Side-chain swaps in a minibinder against a bacterial transferase

Target, a bacterial transferase or one domain of it: MQDLVLIGAGGFGREVAWLVNNINRFQETWNLIGFIDNNSHLEGSIINGLPVLGGMEWFDSRESAISVACTIGKPKLRKKVISEALEFSNVRFVTLIDPSVIMSEWLEVGQGSIICAGSILTVNISIGKHVIVNLDCTIGHDAVIEDFCTLYPSVNLSGNTKLNNFVELGTGSQIIQGIIIEEDVIVGAGSVVVRNLPPNCTAVGSPAKPIKFN

Starting binder: DAMQREIARIAETMTATEALARAKELLAGTTDPRDRRMLRLFIINVRQDARLEEAVARGEGNPDDLGQWRELAR

Computed backbone of the complex, before any changes:
């Protein structure tokens, strides 16, 4: 078994700890040691039976290699946190996929990505590095999801779609076939995207329309 | 369990490039759905490291992108 820590002890962090338990019930893989969290008031706490080990400095206390997953939902913040962790020589980011995920053999998933329970990934899908696909998502054929995207729960991403880097798709949003969503777009919860979205905007509604630029 | 032990052995004794090649070979000869799922999950996790190792070996990648693990791996 490989040693694993989770960065972030918040709500999603606790859900990812549960995801790791599901993996281990399917195939004993991870020795989940605990959480890393920058809130020093949490150090030494026990959360759902797992310790909060401290902040990033904890990695210096280990000579051995440590597998890591980052549970920060916000794409830019997640990248910042990951960059800080990679300054430690013993850190290796890994991909976690819940055993309940339905997926074909025609799937690539990059390093450090998390794919949560109940999601359905079909065929010829490319998922980049450090992507979060939360609970109950569907991803259609030929979809391309670039690095650091976050799909919140119950997102429907149709076939032949592309999400450029740092896209956030809010809970329950729906993206029709053939849509390209450019870099740094935020799609509001429950929105229905029926046209391509330009970079650096927040889009909401059914049909989704940009309401501001970031 | 036999596949689980073999994957564990591969992970402990091989570089990422070697592990990827071995896992793909095993997958090609495996029909059991549970074993296939285990191999695919392993391949997903090792593939990026293997690609980076190969690029660095060709002088095309940034050695710092191999991460600290590769430098310390056996």
């Amino acid at each position: 078994m490989q040693d694993l820590v989770l960065i972030g002890a918040g709500g999603f962090g606790r859900e990812v700890a549960w995801l790791v338990n599901n993996i281990n019930r399917f195939q004993e893989t991870w020795n989940l040691i605990g959480f890393i969290d920058n809130n020093s008031h949490l150090e030494g706490s026990i959360i759902n039976g797992l310790p909060v080990l401290g902040g990033m400095e904890w990695f210096d206390s280990r000579e051995s290699a440590i597998s890591v997953a980052c549970t920060i939902g916000k794409p830019k913040l997640r990248k910042k946190v990951i960059s800080e962790a990679l300054e430690f020589s013993n850190v290796r980011f890994v991909t976690l996929i819940d055993p309940s995920v339905i997926m074909s053999e025609w799937l690539e998933v990059g390093q450090g990505s998390i794919i949560c329970a109940g999601s359905i990934l079909t065929v010829n899908i490319s998922i980049g590095k450090h992507v979060i696909v939360n609970l109950d998502c569907t991803i259609g054929h030929d979809a391309v999801i670039e690095d650091f995207c976050t799909l919140y729960p119950s997102v429907n991403l149709s076939g032949n779609t592309k999400l450029n880097n740092f896209v956030e798709l809010g809970t329950g949003s729906q993206i029709i076939q053939g849509i390209i969503i450019e870099e740094d777009v935020i799609v509001g919860a429950g929105s229905v995207v029926v046209r391509n979205l330009p970079p650096n905007c927040t889009a909401v509604g059914s049909p989704a329309k940009p309401i501001k630029f970031n | 369990d036999a596949m689980q032990r073999e994957i564990a052995r591969i992970a402990e004794t091989m570089t990422a490039t070697e592990a990827l090649a071995r896992a793909k070979e095993l997958l090609a000869g495996t029909t059991d759905p549970r074993d296939r799922r285990m191999l695919r999950l392993f391949i997903i996790n090792v593939r990026q490291d293997a690609r980076l190792e190969e690029a660095v070996a060709r002088g095309e990648g940034n050695p710092d992108d191999l991460g600290q693990w590769r430098e310390l791996a056996r």

All structures and binding outcomes described here are computed predictions rather than measurements.

1. What do Arg34Trp and Arg37Phe, both in helix 3, do to the starting binder? The pair is predicted to be harmful, so the start remains the current lead. Both arginines lie against target Phe26 and hydrogen-bond to the target backbone, Arg34 at Phe26 and Arg37 at Asp98, Pro99 and Val101. Losing those bonds may be the cost, but the new design cannot be placed reliably, and neither swap can be blamed alone.

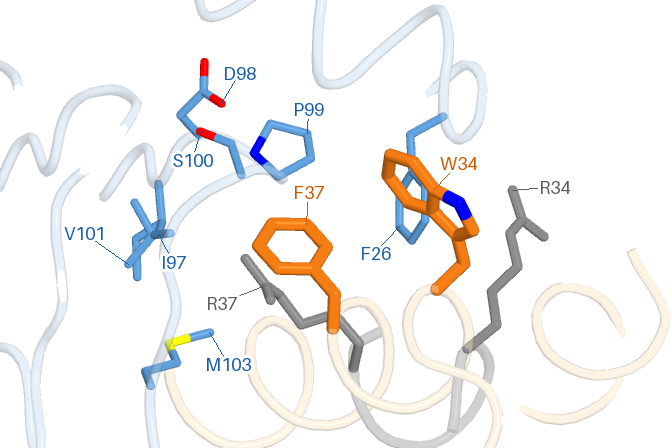
Arg37Phe and Arg34Trp are shown near target Phe26, Pro99 and Val101, with old side chains gray, new ones orange and target residues blue. In every panel, a dashed line is a polar contact in that particular model; the text counts only contacts that most of the models share.

2. How does a design with Asn45Asp in helix 3 and Trp69Leu in helix 4 fare? It ranks about the same and is not kept. Aspartate lacks an amide donor, and the hydrogen bond from binder Asn45 to the backbone of target Thr95 disappears. Leu69 grazes target Arg92, whereas the tryptophan has no lasting contact. Neither original side chain appears essential here.

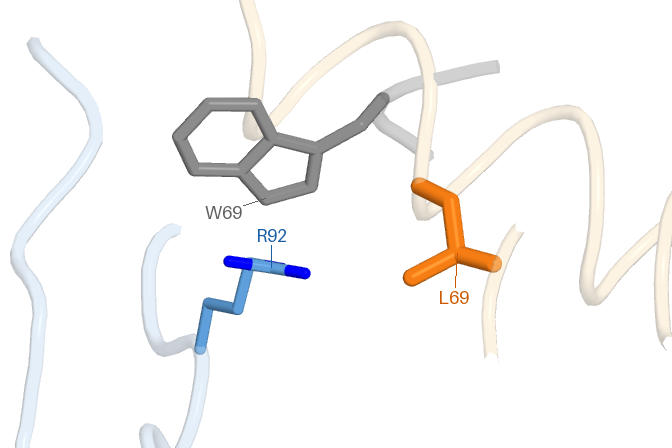
Trp69Leu is shown near target Arg92, with the old binder overlaid on the new pose.

3. What about Gln68Tyr in helix 4? It is predicted to be harmless but no better, leaving the current lead unchanged. Binder Gln68 has no consistent partner, while the tyrosine, in a shifted pose, hydrogen-bonds to target Gln2 and rests against target Ala65 and Arg92. Added contacts need not improve a design.

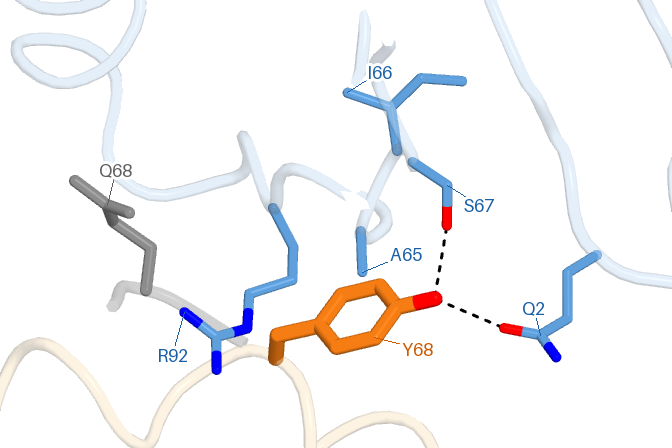
Gln68Tyr is shown with target Gln2, Ala65 and Arg92, the old binder overlaid on the new pose.

4. What follows from Arg37Gln and Arg47Lys in helix 3? The design comes out ahead in the prediction and becomes the current lead. The shorter Gln37 gives up target Asp98 and Met103 but still touches Phe26, and its amide keeps the hydrogen bonds to the target backbone at Pro99 and Val101. Lys47 forms a salt bridge with target Glu108, which the arginine only brushes. Either swap, or both, could supply the gain.

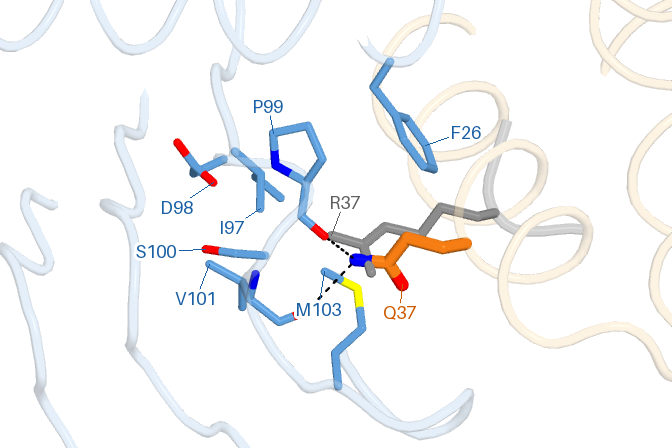
Arg37Gln is shown beside target Phe26, Pro99, Val101 and Met103.

5. Does Ile43Met in helix 3 matter? It is computed to be favorable and is carried forward. Neither side chain holds a steady contact with the target at this stage, so direct contacts do not explain the result. The binder shifts and its Asn45 touches target Thr95, bonding to the backbone there, which hints at an indirect effect.

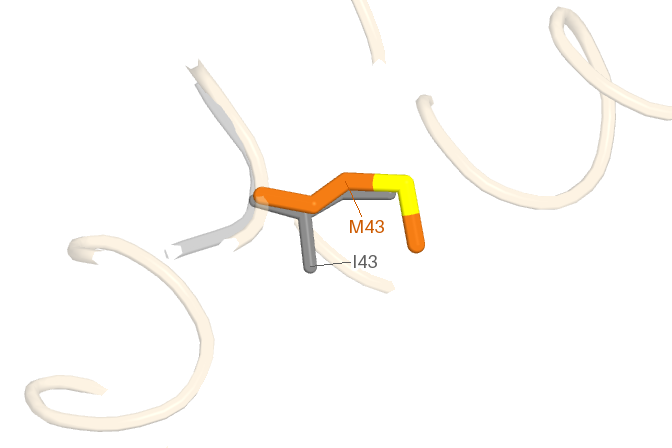
Ile43Met is shown with no target residue near enough to draw.

6. How does Lys47Trp compare? It ranks far worse, and lysine stays. In the current lead, binder Lys47 only skims target Leu107 and Glu108. Tryptophan lies against Glu108, but the binder moves and its Ile44 and Asn45 lose interactions with target Thr95. A bulky, neutral ring probably suits this acidic spot less than a flexible, positive side chain.

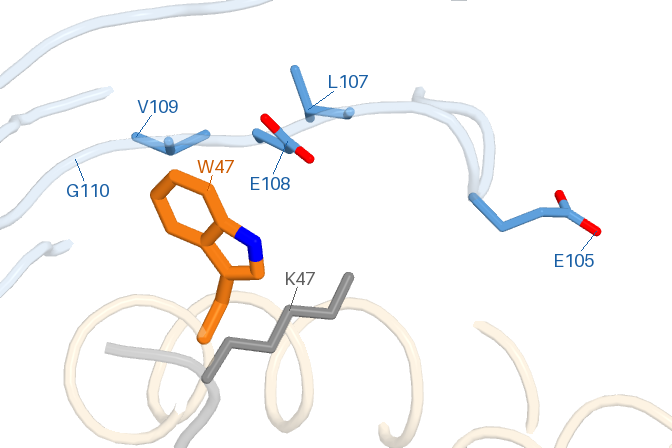
Lys47Trp is shown with target Glu105, Leu107 and Glu108.

7. What happens with Ile7Arg in helix 1 plus Arg34Leu? Together they are predicted to destabilize the complex greatly, and both are dropped. Arg7 keeps the isoleucine's contact with target Gln27 and adds a hydrogen bond, but Leu34 hardly reaches target Phe26, where the arginine rests. Binder Gln4 also loses its backbone hydrogen bond to target Gln27. A looser fit on this patch may be responsible, though the two swaps cannot be separated.

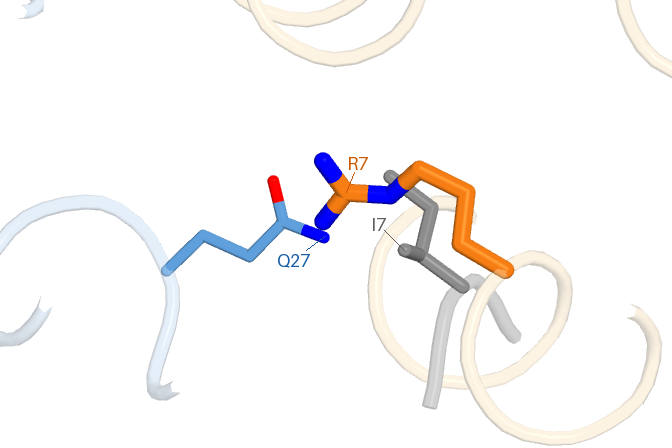
Ile7Arg is shown next to target Gln27.

8. Where does Gln68Asp rank? It comes out about level, so the current lead stands. Binder Gln68 by now leans on target Arg92, and the shorter aspartate finds no stable contact despite its complementary charge. Taken with the tyrosine design, this suggests that position 68 contributes little.

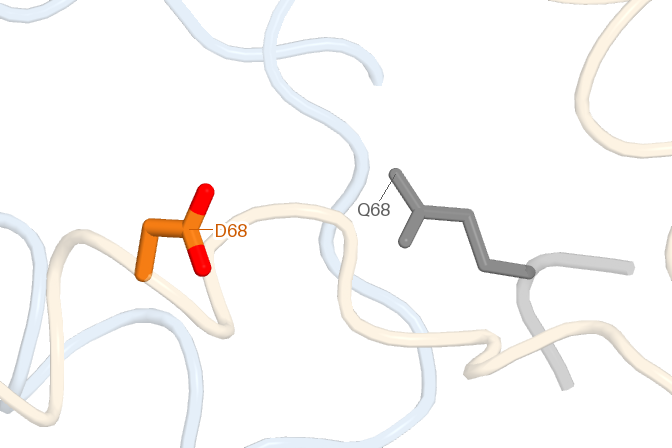
Gln68Asp is shown with the old binder overlaid on the new pose and no target residue close enough to draw.

9. What is the effect of Arg34Phe with Ile44Leu in helix 3? The pair is computed to be unfavorable and is set aside. Phe34 still meets target Phe26. Leu44 keeps target Val109 but trades Thr95 and Ile97 for Met103, Leu107 and Glu108, while binder Gln4 and Ile7 lose contacts around target Gln27. Altered side-chain shape may reseat the binder at the expense of helix 1, but neither swap is tested alone.

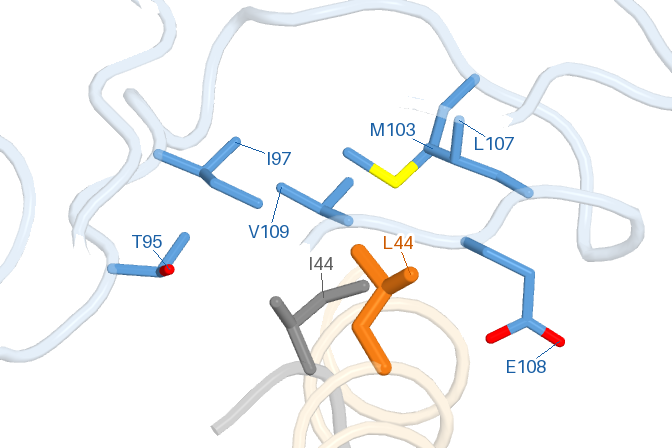
Ile44Leu is shown among target Thr95, Ile97, Met103, Leu107 and Val109.

10. How does Ile7Phe perform? It comes out behind in the prediction, and isoleucine is retained. Binder Ile7 sits against target Gln27, which the ring scarcely contacts, and binder Gln4 loses its hydrogen bonds to target Phe26 and Gln27. The larger side chain seems to unsettle helix 1, and new contacts from helix 3 apparently do not compensate.

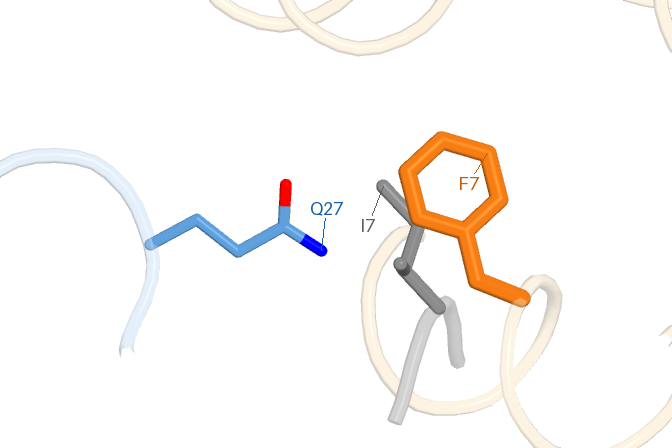
Ile7Phe is shown next to target Gln27.

11. What does Ile44Trp do? It is predicted to be very harmful and is not adopted. Binder Ile44 nestles among target Thr95, Ile97 and Val109, a largely nonpolar patch. The tryptophan design yields no trustworthy placement, so its contacts are unknown, but the ring is plausibly too large for this space.

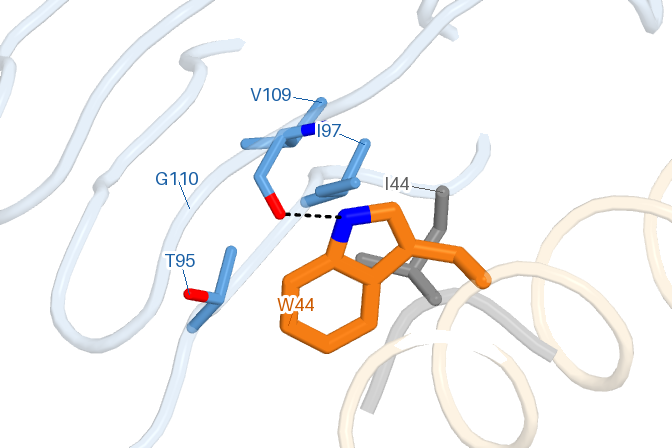
Ile44Trp is shown with target Thr95, Ile97, Val109 and Gly110.

12. And Arg40Leu in helix 3? It is predicted to stabilize the complex greatly, and this design becomes the current lead. The arginine touches target Met103, while leucine touches both Met103 and Glu105. As the pose adjusts, binder Leu41 and Ile44 also reach Met103, and binder Arg34 bonds to the backbone of target Phe26. A nonpolar cluster around the methionine likely outweighs the contacts that helix 1 gives up.

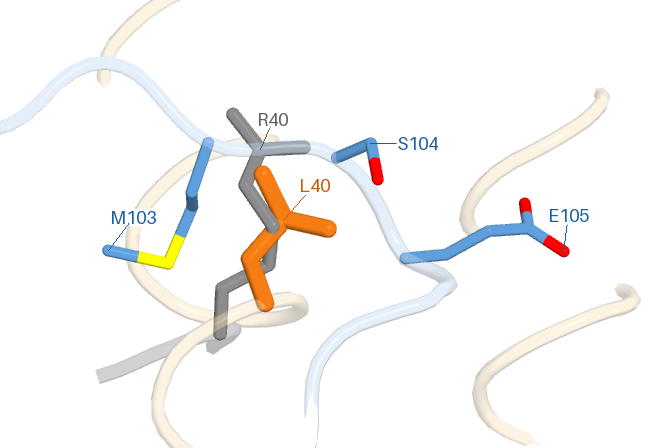
Arg40Leu is shown beside target Met103, Ser104 and Glu105.

13. How does the design respond to Gln37Val? It ranks far worse, so glutamine stays. Valine preserves the contact with target Phe26, but its hydrocarbon side chain cannot hydrogen-bond to the backbone of target Pro99 and Val101. Those bonds appear to be the glutamine's main contribution.

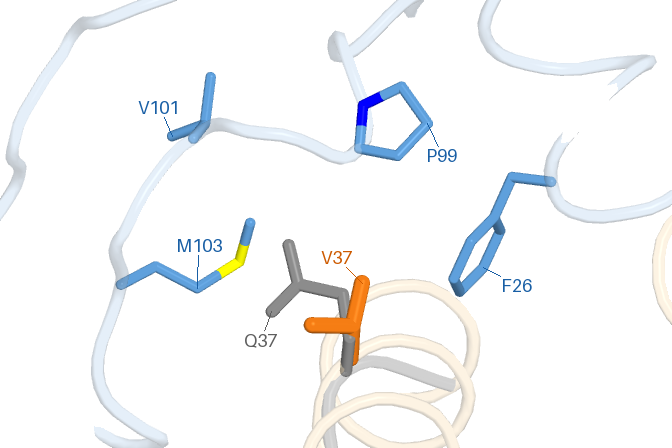
Gln37Val is shown with target Phe26, Pro99, Val101 and Met103.

14. What of Gln37Ala? It is computed to be strongly unfavorable and is discarded. Alanine loses the same hydrogen bonds and most of the contact with target Phe26, although helix 1 regains some contacts. Since even a small side chain fares badly, a missing donor explains the valine and alanine designs better than crowding does.

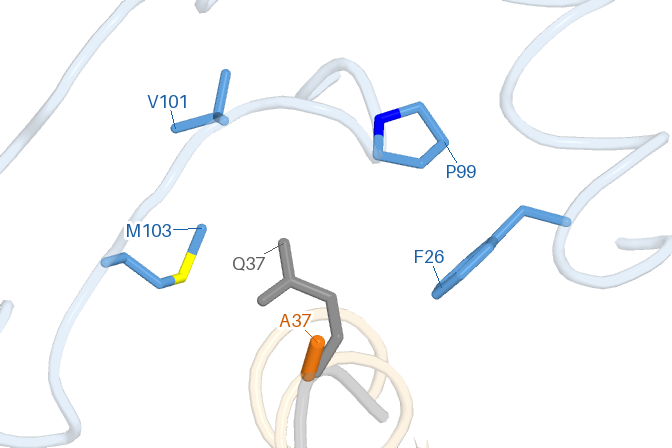
Gln37Ala is shown with target Phe26, Pro99, Val101 and Met103.

15. What comes of Lys24Arg in helix 2 together with Ile44Val? The pair is predicted to be harmless, with no clear gain, and the current lead holds. Either residue at binder position 24 just brushes target Glu105. Val44 keeps target Leu107 and Val109 but no longer reaches Ile97 or Met103, suggesting that a smaller branched side chain is tolerated here.

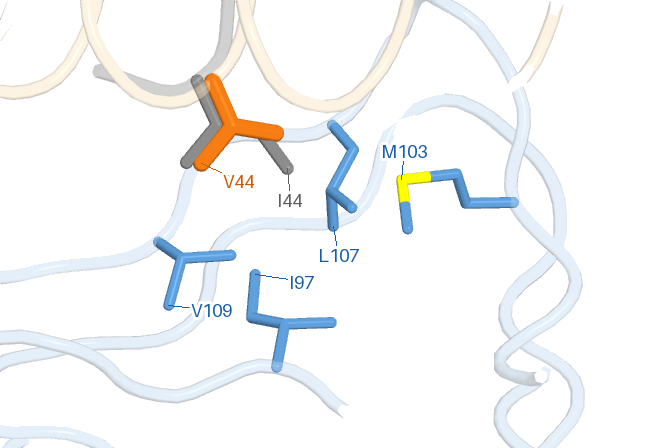
Ile44Val is shown among target Ile97, Met103, Leu107 and Val109.

The best design overall carries Arg37Gln, Arg40Leu, Ile43Met and Arg47Lys, and ranks far better than the start in the prediction: DAMQREIARIAETMTATEALARAKELLAGTTDPRDRQMLLLFMINVKQDARLEEAVARGEGNPDDLGQWRELAR

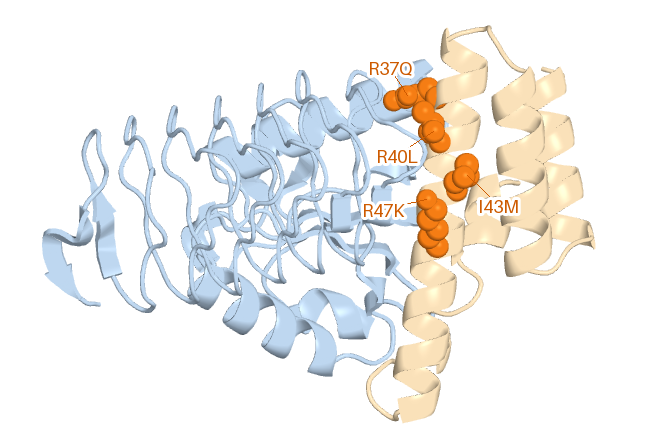
The final complex is shown with the target pale blue, the binder pale orange and side chains that differ from the start as orange spheres.

For this target, the predictions favor an interface carried by binder helix 3. Position 37 calls for a hydrogen-bond donor, such as glutamine, that reaches the backbone of target Pro99 and Val101. Leucine is favored at 40, joining binder Leu41 and a compact, branched residue at 44 over target Ile97, Met103, Leu107 and Val109. Methionine is preferred to isoleucine at 43 and touches target Glu105 in the final complex. A flexible, positive lysine suits 47, where it ends up bonding to the backbone of target Glu105 and Leu107.

The predictions disfavor nonpolar residues at binder position 37, tryptophan at 44 or 47, and phenylalanine in place of Ile7. Keeping binder Arg34 against target Phe26 looks prudent, although it is only ever replaced alongside another swap. Binder positions 24, 45, 68 and 69 appear tolerant of the swaps tried.